The target, a TIGR01244 family phosphatase from Alphaproteobacteria, has this sequence: MNIRQISDAYSVSPQISVEDVAAIKAAGFKSVICNRPDNEDPGQPSAGEIKAAVEAAGLEFRWVPVISGQMTAQNVDDQAEALDALPGPVFAYCRSGTRCTNLYAAVQQSRG

The starting design is an 86-residue minibinder: SPREALRELAAELKAIAREESRRHPRQMSPFLIEAGARIRRAARELGVPQDDEFEDLMDAAMNEIFLIFYRQLRLYRRRKARRAAQ

Co-folded model of the target and the binder:
């Protein structure tokens, strides 16, 4: 599990498995955001599978899927709303963490 | 090389986005859809596999294009909001 911290409140990661959720909780994260649509790659855990594991561990979960190469203004609005509603620190993941990183930067720019 | 050609296409699309976003800030979504489609089409024609490495490069390139357009869309919306308040 390769966690990259973007700010005190927000860290990103490549795709996780249900087995990673215990480590995410142990690291002190309170919420998980999935920025990855289902069925991008064979063997990809669904957002629903991860959601179930995250919530079973007592963490909050939000799904804000961003289609690769097609980030939208609505994606930025939805991510901003999720970040406002969710307890921090937030752990966000997609395939490589790149979409999660870029979406956070766009949210910060929309508020500047 | 094929990957260099894709980077050149992405740079060209970025330059186009700077111009198009100033002229047509409300056309962000159709522009991004077409730009992404052009990069994927070029990758297929050049024989570049659309593996994890490609998708990371695609996301990075398209994020740059998105931010160029999104800045102009936000400016357009601010101008419209000021006019509506007068």
């Amino acid at each position: 599990m390769n966690i990259r911290q973007i700010s005190d409140a927000y860290s990103v990661s490549p795709q996780i498995s249900v087995e990673d959720v215990a480590a995410i909780k142990a690291a002190g994260f309170k919420s998980v955001i999935c920025n990855r649509p289902d069925n991008e790659d064979p063997g990809q855990p669904s957002a629903g599978e991860i959601k179930a594991a995250v919530e079973a561990a007592g963490l909050e979960f939000r799904w804000v899927p961003v289609i690769s190469g097609q980030m939208t203004a609505q994606n930025v609005d939805d991510q901003a709303e999720a970040l406002d509603a969710l307890p921090g620190p937030v752990f966000a993941y997609c395939r490589s963490g790149t979409r999660c990183t870029n979406l956070y930067a766009a949210v910060q720019q929309s508020r500047g | 090389s094929p990957r260099e050609a894709l980077r050149e296409l992405a740079a060209e699309l970025k330059a186009i986005a700077r111009e198009e976003s100033r002229r047509h800030p409300r056309q962000m979504s159709p522009f991004l859809i077409e730009a992404g489609a052009r990069i994927r089409r070029a990758a297929r024609e050049l024989g570049v596999p659309q593996d994890d490495e490609f998708e990371d490069l695609m996301d990075a390139a398209m994020n740059e294009i998105f931010l160029i357009f999104y800045r102009q869309l936000r400016l357009y919306r601010r101008r419209k909001a000021r006019r509506a308040a007068q």

The site on the target has a polar end, around Arg95, Ser96, Thr98 and Arg99, and a more hydrophobic end, where Met71, Ala73 and Val76 lie near the helical stretch from Asn102 to Ser110. The target's loop from Ser68 to Thr72 runs from one end toward the other. The binder lays its third helix across this surface, with its second helix alongside. All structures and binding effects described here are predicted by computation, and none is measured. Each variant is made from the best design so far, the incumbent, and compared with it.

Asp56Leu, in the binder's third helix, is predicted to be harmful. In the starting design the aspartate forms a salt bridge with the target's Arg95 and a hydrogen bond with its Ser96. Leucine is of similar size but can do neither, and the model no longer places the binder with any certainty. The likely cause is that a greasy side chain now faces groups that need polar partners. Asp56 stays.

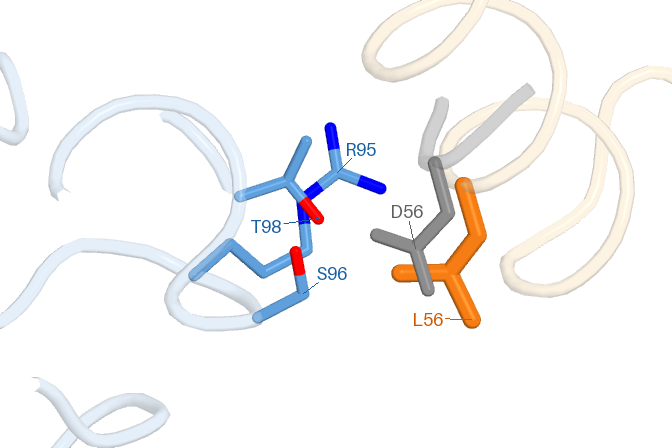
Asp56Leu is shown with the old side chain in gray, the new one in orange, and target residues Arg95, Ser96 and Thr98 in blue. Throughout, dashed lines are the polar contacts of just the one model drawn; only those that persist from model to model count as bonds in the text.

One turn along the helix, Asp59Tyr ranks worse than the incumbent. The binder's Asp59 sits in the middle of the polar patch, pairing with the target's Arg95 and Arg99, resting against Thr98, and hydrogen bonding to Ser68 and the backbone of Gly69. Tyrosine removes the charge and brings a large ring into that space. Either change could be responsible, and since the variant has no reliable docked arrangement, the two cannot be separated.

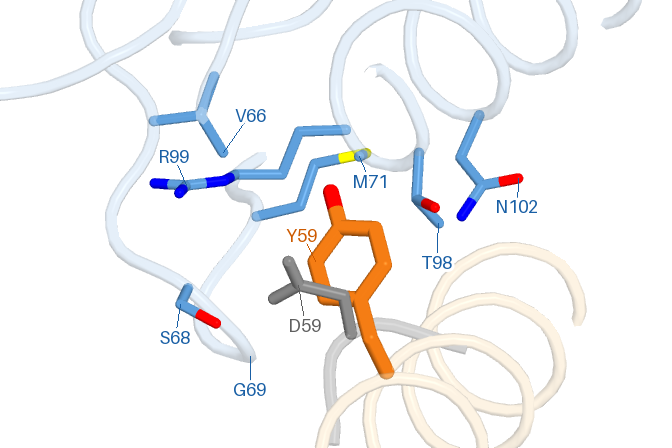
Asp59Tyr is shown among target residues including Ser68, Gly69, Thr98 and Arg99.

Asp52Glu, also in the third helix, is computed to be unfavorable. The starting aspartate lies close to a like charge, the target's Asp41, and glutamate keeps that charge while extending it by one methylene. The longer reach might sharpen the repulsion, but the modelled complex is too uncertain to show this. The substitution is dropped.

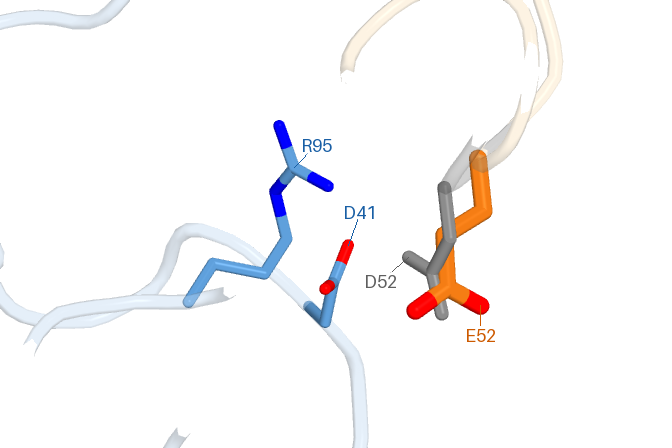
Asp52Glu is shown with the target's Asp41 and Arg95.

With Met28Ile, in the second helix, the design is less likely to bind, by the model. The methionine lies against the target's Ala73, at the hydrophobic end of the site. Isoleucine is also nonpolar, but it is shorter and branches next to the backbone, and with it the binder finds no convincing position. This suggests that the reach or flexibility of methionine matters here.

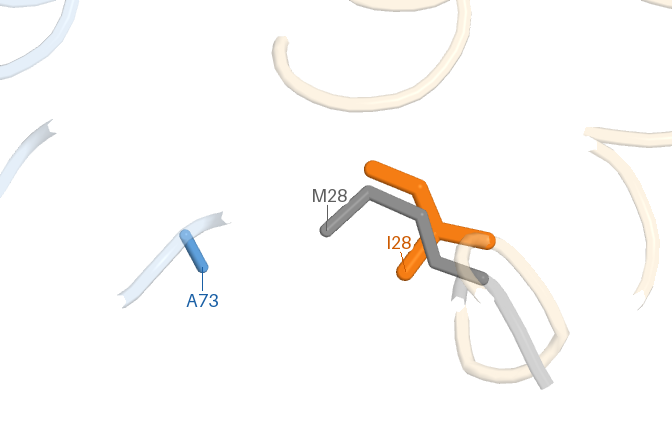
Met28Ile is shown beside the target's Ala73.

Arg40Gly is inferior by the score. This arginine, farther along the binder's second helix, only grazes the target's Ser68, yet the docking becomes unreliable without it. So slight a contact hardly explains the result. Glycine tends to destabilize helices, and the loss of the charged side chain could also matter.

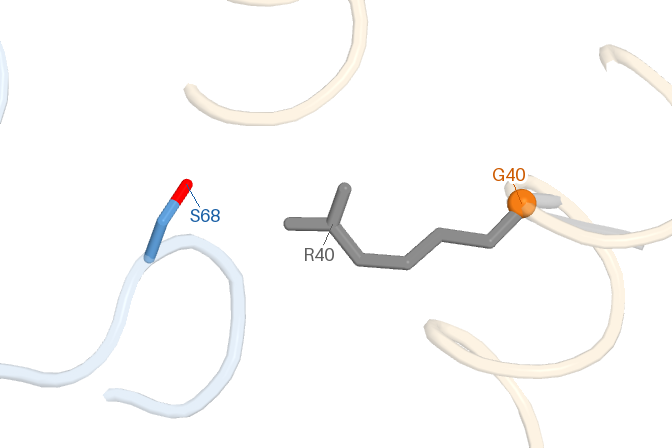
Arg40Gly is shown near the target's Ser68, with the variant laid onto the earlier design's pose.

At the same position, Arg40Met also ranks worse. Methionine is long and well suited to a helix, but again the model cannot settle on a placement, so the flexibility of glycine cannot account for both results. Both substitutions remove the guanidinium group, which points to a role for its charge or hydrogen bonding, either near the target's Ser68 or within the binder. Arg40 is retained.

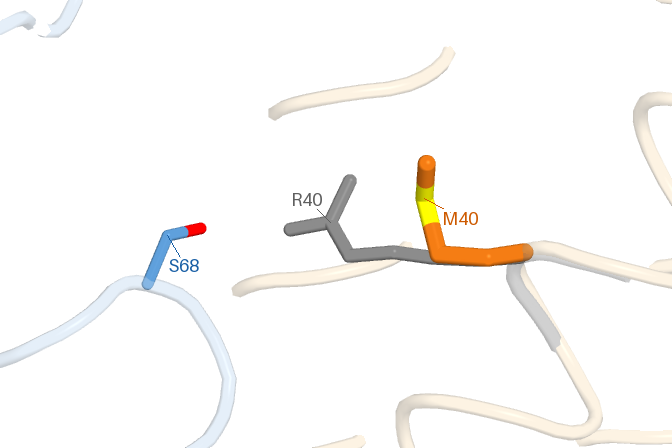
Arg40Met is superimposed on the earlier design's pose, next to the target's Ser68.

Back in the third helix, Asp59Gln is predicted to be harmful. Glutamine is a gentler replacement than tyrosine and can still make hydrogen bonds, but it cannot form salt bridges with the target's Arg95 and Arg99, and the complex is once more poorly defined. Together, the two substitutions suggest that this spot needs a compact, negatively charged side chain. The starting design remains the incumbent.

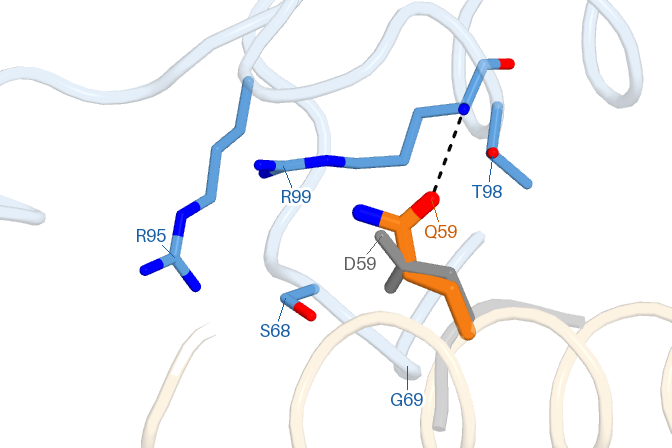
Asp59Gln is shown with target residues Ser68, Gly69, Arg95, Thr98 and Arg99.

Asn63Phe ranks far better and becomes the incumbent. The asparagine, one turn beyond Asp59 in the binder, touches the target's Asn102 and hydrogen bonds to it. Phenylalanine gives up that bond but stays against Asn102 and also reaches the target's Met71 and Ala106, spanning the gap between loop and helix. Elsewhere, the binder's Met28 picks up the target's Thr72, while the binder's Leu67 loses its contact with Ala106. The gain plausibly comes from engaging both sides of the site at this position.

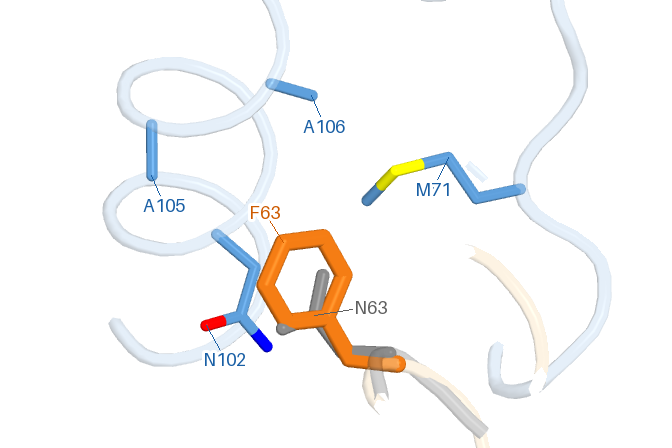
Asn63Phe is shown with the target's Met71, Asn102, Ala105 and Ala106.

On that background, Ala60Gln is computed to be favorable, and it is carried forward. The alanine, in the third helix, has no consistent contact with the target, and the glutamine only brushes its Thr98. The neighbors change more: the binder's Asp56 gains a hydrogen bond to Thr98, and its Asp59 recovers one to the backbone of the target's Gly69. Glutamine may therefore help indirectly, by settling the polar network around it.

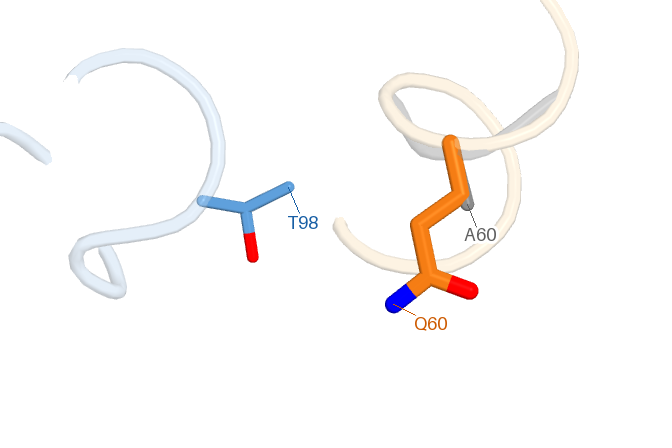
Ala60Gln is shown next to the target's Thr98.

Phe66Leu makes the design far less likely to bind, by the model. In the incumbent, this third-helix ring nestles against the target's Met71, Thr72 and Val76. Leucine keeps Met71 and Val76 but loses Thr72. The binder's Met28, Ile33 and Asp56 also lose their respective contacts with the target's Thr72, Gln70 and Thr98. New contacts from the binder's Arg40, Glu55 and Met58 to the target's Ser68 and Gly69 do not compensate. It looks as though the smaller side chain lets the binder shift on the loop, and Phe66 is kept.

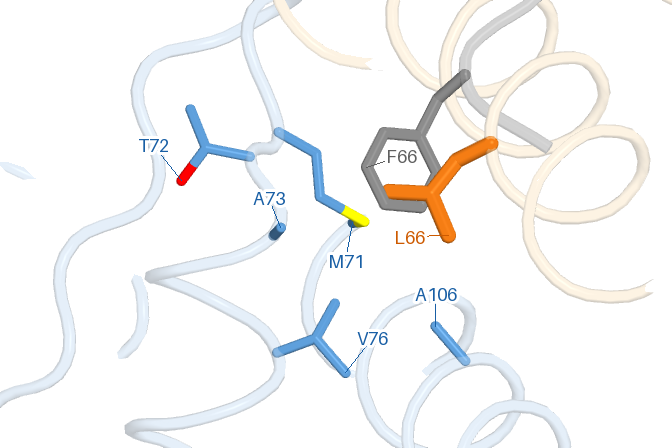
Phe66Leu is shown with target residues Met71, Thr72, Ala73, Val76 and Ala106.

A turn farther on, Tyr70Glu is predicted to be very harmful. The tyrosine covers the target's Ala73, Val76 and Ser110, whereas glutamate makes no lasting contact. The binder's Arg74 loses its hydrogen bond to the backbone of Ser110, and the second helix lets go of the target's Gln70 and Thr72, although a few contacts form elsewhere. A carboxylate is costly to remove from water, and this uncharged patch probably offers it little in return.

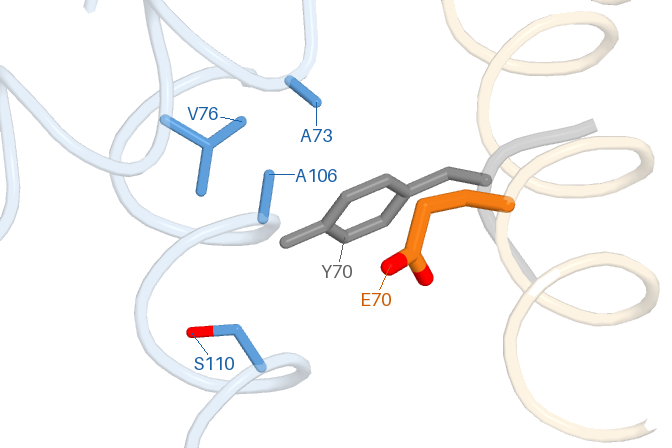
Tyr70Glu is shown with the target's Ala73, Val76, Ala106 and Ser110.

Met28Gln is inferior to the incumbent by the score. The binder's methionine now lies against both Thr72 and Ala73 of the target, and glutamine, though about as long, only skims them. Taken with the isoleucine result, this suggests that the position needs length and a nonpolar tip together, so neither a shorter hydrophobe nor an amide stands in for methionine.

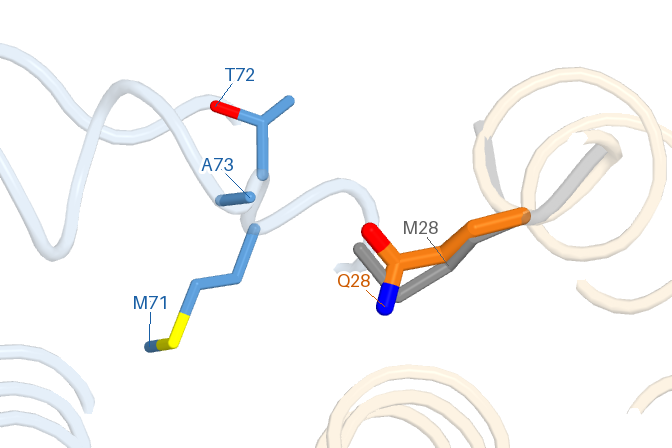
Met28Gln is shown beside target residues Met71, Thr72 and Ala73.

Phe66Tyr ranks worse. With its added hydroxyl, the ring still meets the target's Met71 and Val76 but trades Thr72 for Ala73. The binder's Tyr70 loses Ala73 in turn, and its Met28 and Ile33 come away from the target's Thr72 and Gln70. The same new contacts around the target's Ser68 and Gly69 appear as with leucine. A reasonable reading is that the space fits phenylalanine closely, so that either trimming or extending the side chain disturbs its neighbors.

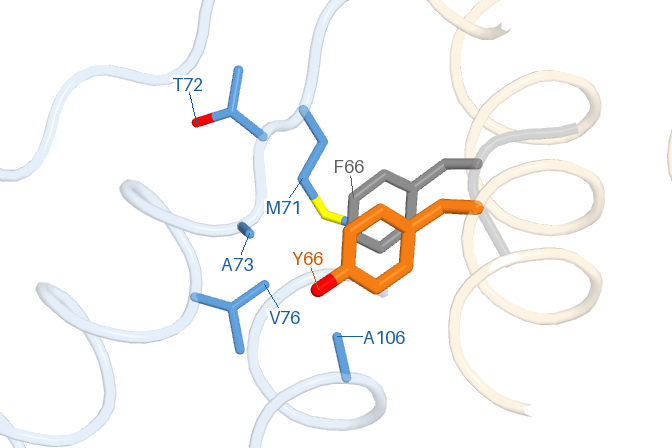
Phe66Tyr is shown with the target's Met71, Thr72, Ala73, Val76 and Ala106.

Met58Phe, in the third helix, is predicted to be helpful and joins the incumbent. The methionine makes no persistent contact with the target, while the phenylalanine lies against its Gly69, and the other contacts are unchanged. Glycine has no side chain and leaves its backbone exposed, offering a flat surface on which a ring can rest. That added packing is the simplest explanation for the gain.

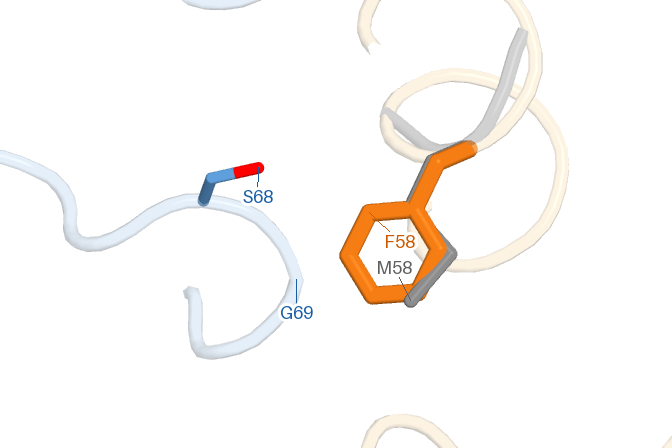
Met58Phe is shown near the target's Ser68 and Gly69.

Tried again with Phe58 in place, Phe66Tyr is still computed to be unfavorable. Of the target residues that phenylalanine touches, tyrosine keeps Met71 and loses Thr72 and Val76. The binder's Tyr70 parts from the target's Ala73 and Val76, and its Met28 from Thr72, while its Phe63 gains a contact with the target's Ala105. The details differ between the two backgrounds, but in both the hydroxyl seems to unsettle the hydrophobic end of the interface.

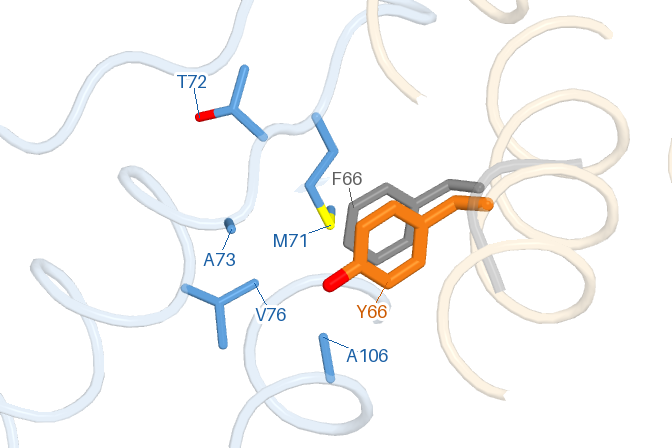
Phe66Tyr, in the design carrying Phe58, is shown with target residues Met71, Thr72, Ala73, Val76 and Ala106.

Phe63Asp is predicted to be harmless, ranking about level with the incumbent, which stays. Aspartate keeps contact with the target's Met71 and Asn102, adds a hydrogen bond to Asn102, and leaves the target's Ala106 to the binder's Leu67 and Tyr70. The binder's Asp59 gains contact with the target's Thr98, while the second helix loses the target's Gln70 and Thr72. Given the large gain from Asn63Phe, this is surprising, and it shows that a ring is not essential here on this background. Phenylalanine and aspartate both reach Met71, as the original asparagine does not, which may be what counts. Gln60 and Phe58 might also have made the position more tolerant.

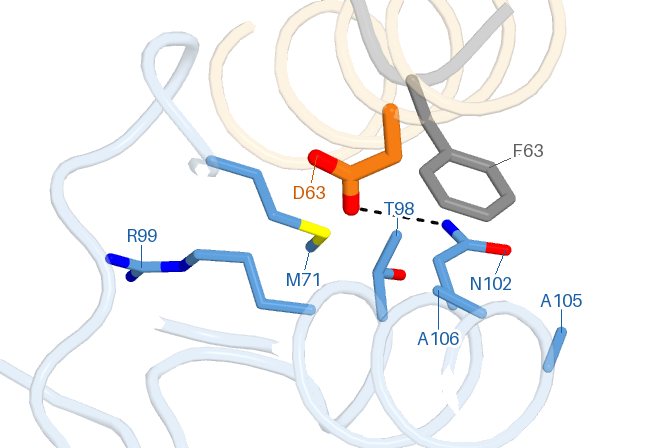
Phe63Asp is shown among target residues including Met71, Arg99, Asn102 and Ala106.

Glu55His is neither superior nor inferior by the score, and it is not adopted. In the incumbent, this third-helix glutamate leans on the target's Arg95 without forming a salt bridge, and histidine does the same. The position appears to supply surface contact, with little dependence on a negative charge despite the arginine beside it.

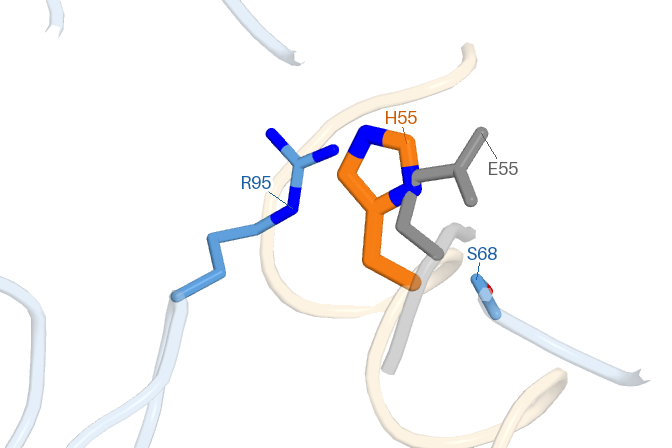
Glu55His is shown with the target's Ser68 and Arg95.

Leu32Ser, in the second helix, ranks worse and is set aside. The leucine makes only glancing contact with the target's Gly69 and Met71. Serine retains the light touch on Gly69 alone, and the binder's Met28 loses the target's Thr72. Leucine may serve mainly to support the side chains around it, and serine is also a poorer helix former, but the contacts do not establish the cause.

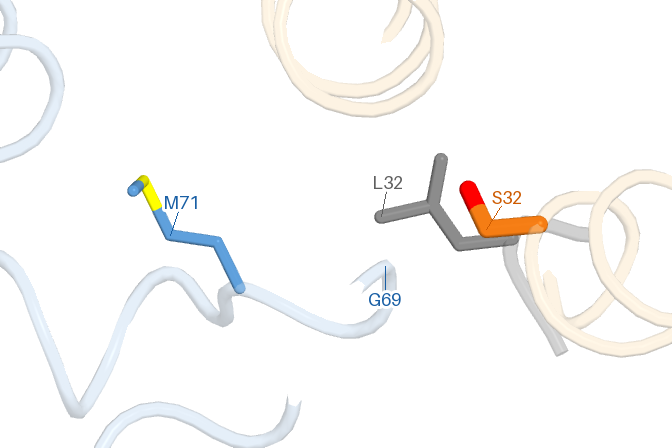
Leu32Ser is shown near target residues Gly69 and Met71.

The best design overall carries Met58Phe + Ala60Gln + Asn63Phe. It ranks far better than the starting design, and its interface is predicted with confidence.

Its sequence is: SPREALRELAAELKAIAREESRRHPRQMSPFLIEAGARIRRAARELGVPQDDEFEDLFDQAMFEIFLIFYRQLRLYRRRKARRAAQ

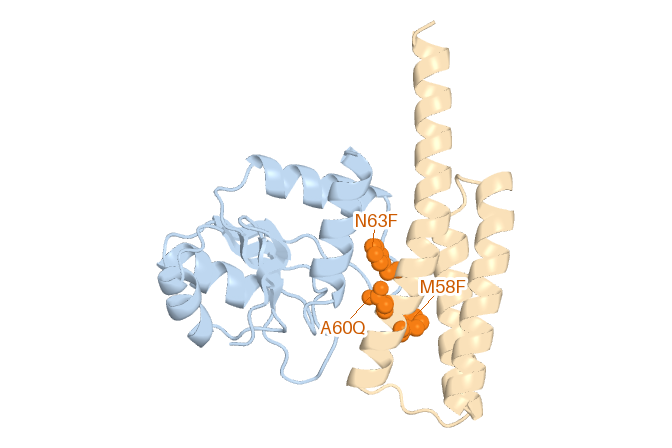
The whole final complex is shown with the target in pale blue, the binder in pale orange, and the side chains that differ from the start as orange spheres.

Against this target, the predictions favor a helix that is acidic toward the arginines and aromatic toward the hydrophobic end. At the polar end they favor aspartate at binder positions 52, 56 and 59. In the final model, Asp52 pairs with the target's Arg95, Asp56 hydrogen bonds to its Ser96 and Thr98, and Asp59 engages its Ser68 and Arg99. Nearby on the binder, glutamine is preferred to alanine at 60, and position 55 accepts either glutamate or histidine.

Along the rest of the site, the predictions favor Phe58 alongside Met62 over the target's Gly69, Phe66 against its Met71, Thr72 and Val76, and Tyr70 across its Ala73, Val76 and Ser110. Binder position 63 does best with a side chain that reaches both Met71 and Asn102 of the target: phenylalanine brings the largest computed gain, though aspartate matches it on the final background. The second helix contributes through a long, nonpolar Met28, and Leu32 and Arg40 are worth keeping despite their faint contacts. The binder's Ile33, Met62 and Arg74 also meet the target, but no variant tests them.

The predictions weigh most heavily against shrinking the binder's Phe66 to leucine or replacing its Tyr70 with an acid. They also disfavor a hydroxyl on the ring at 66, loss of the charge at 40, 56 or 59, a longer acid at 52, a branched or polar side chain at 28, and a small polar one at 32.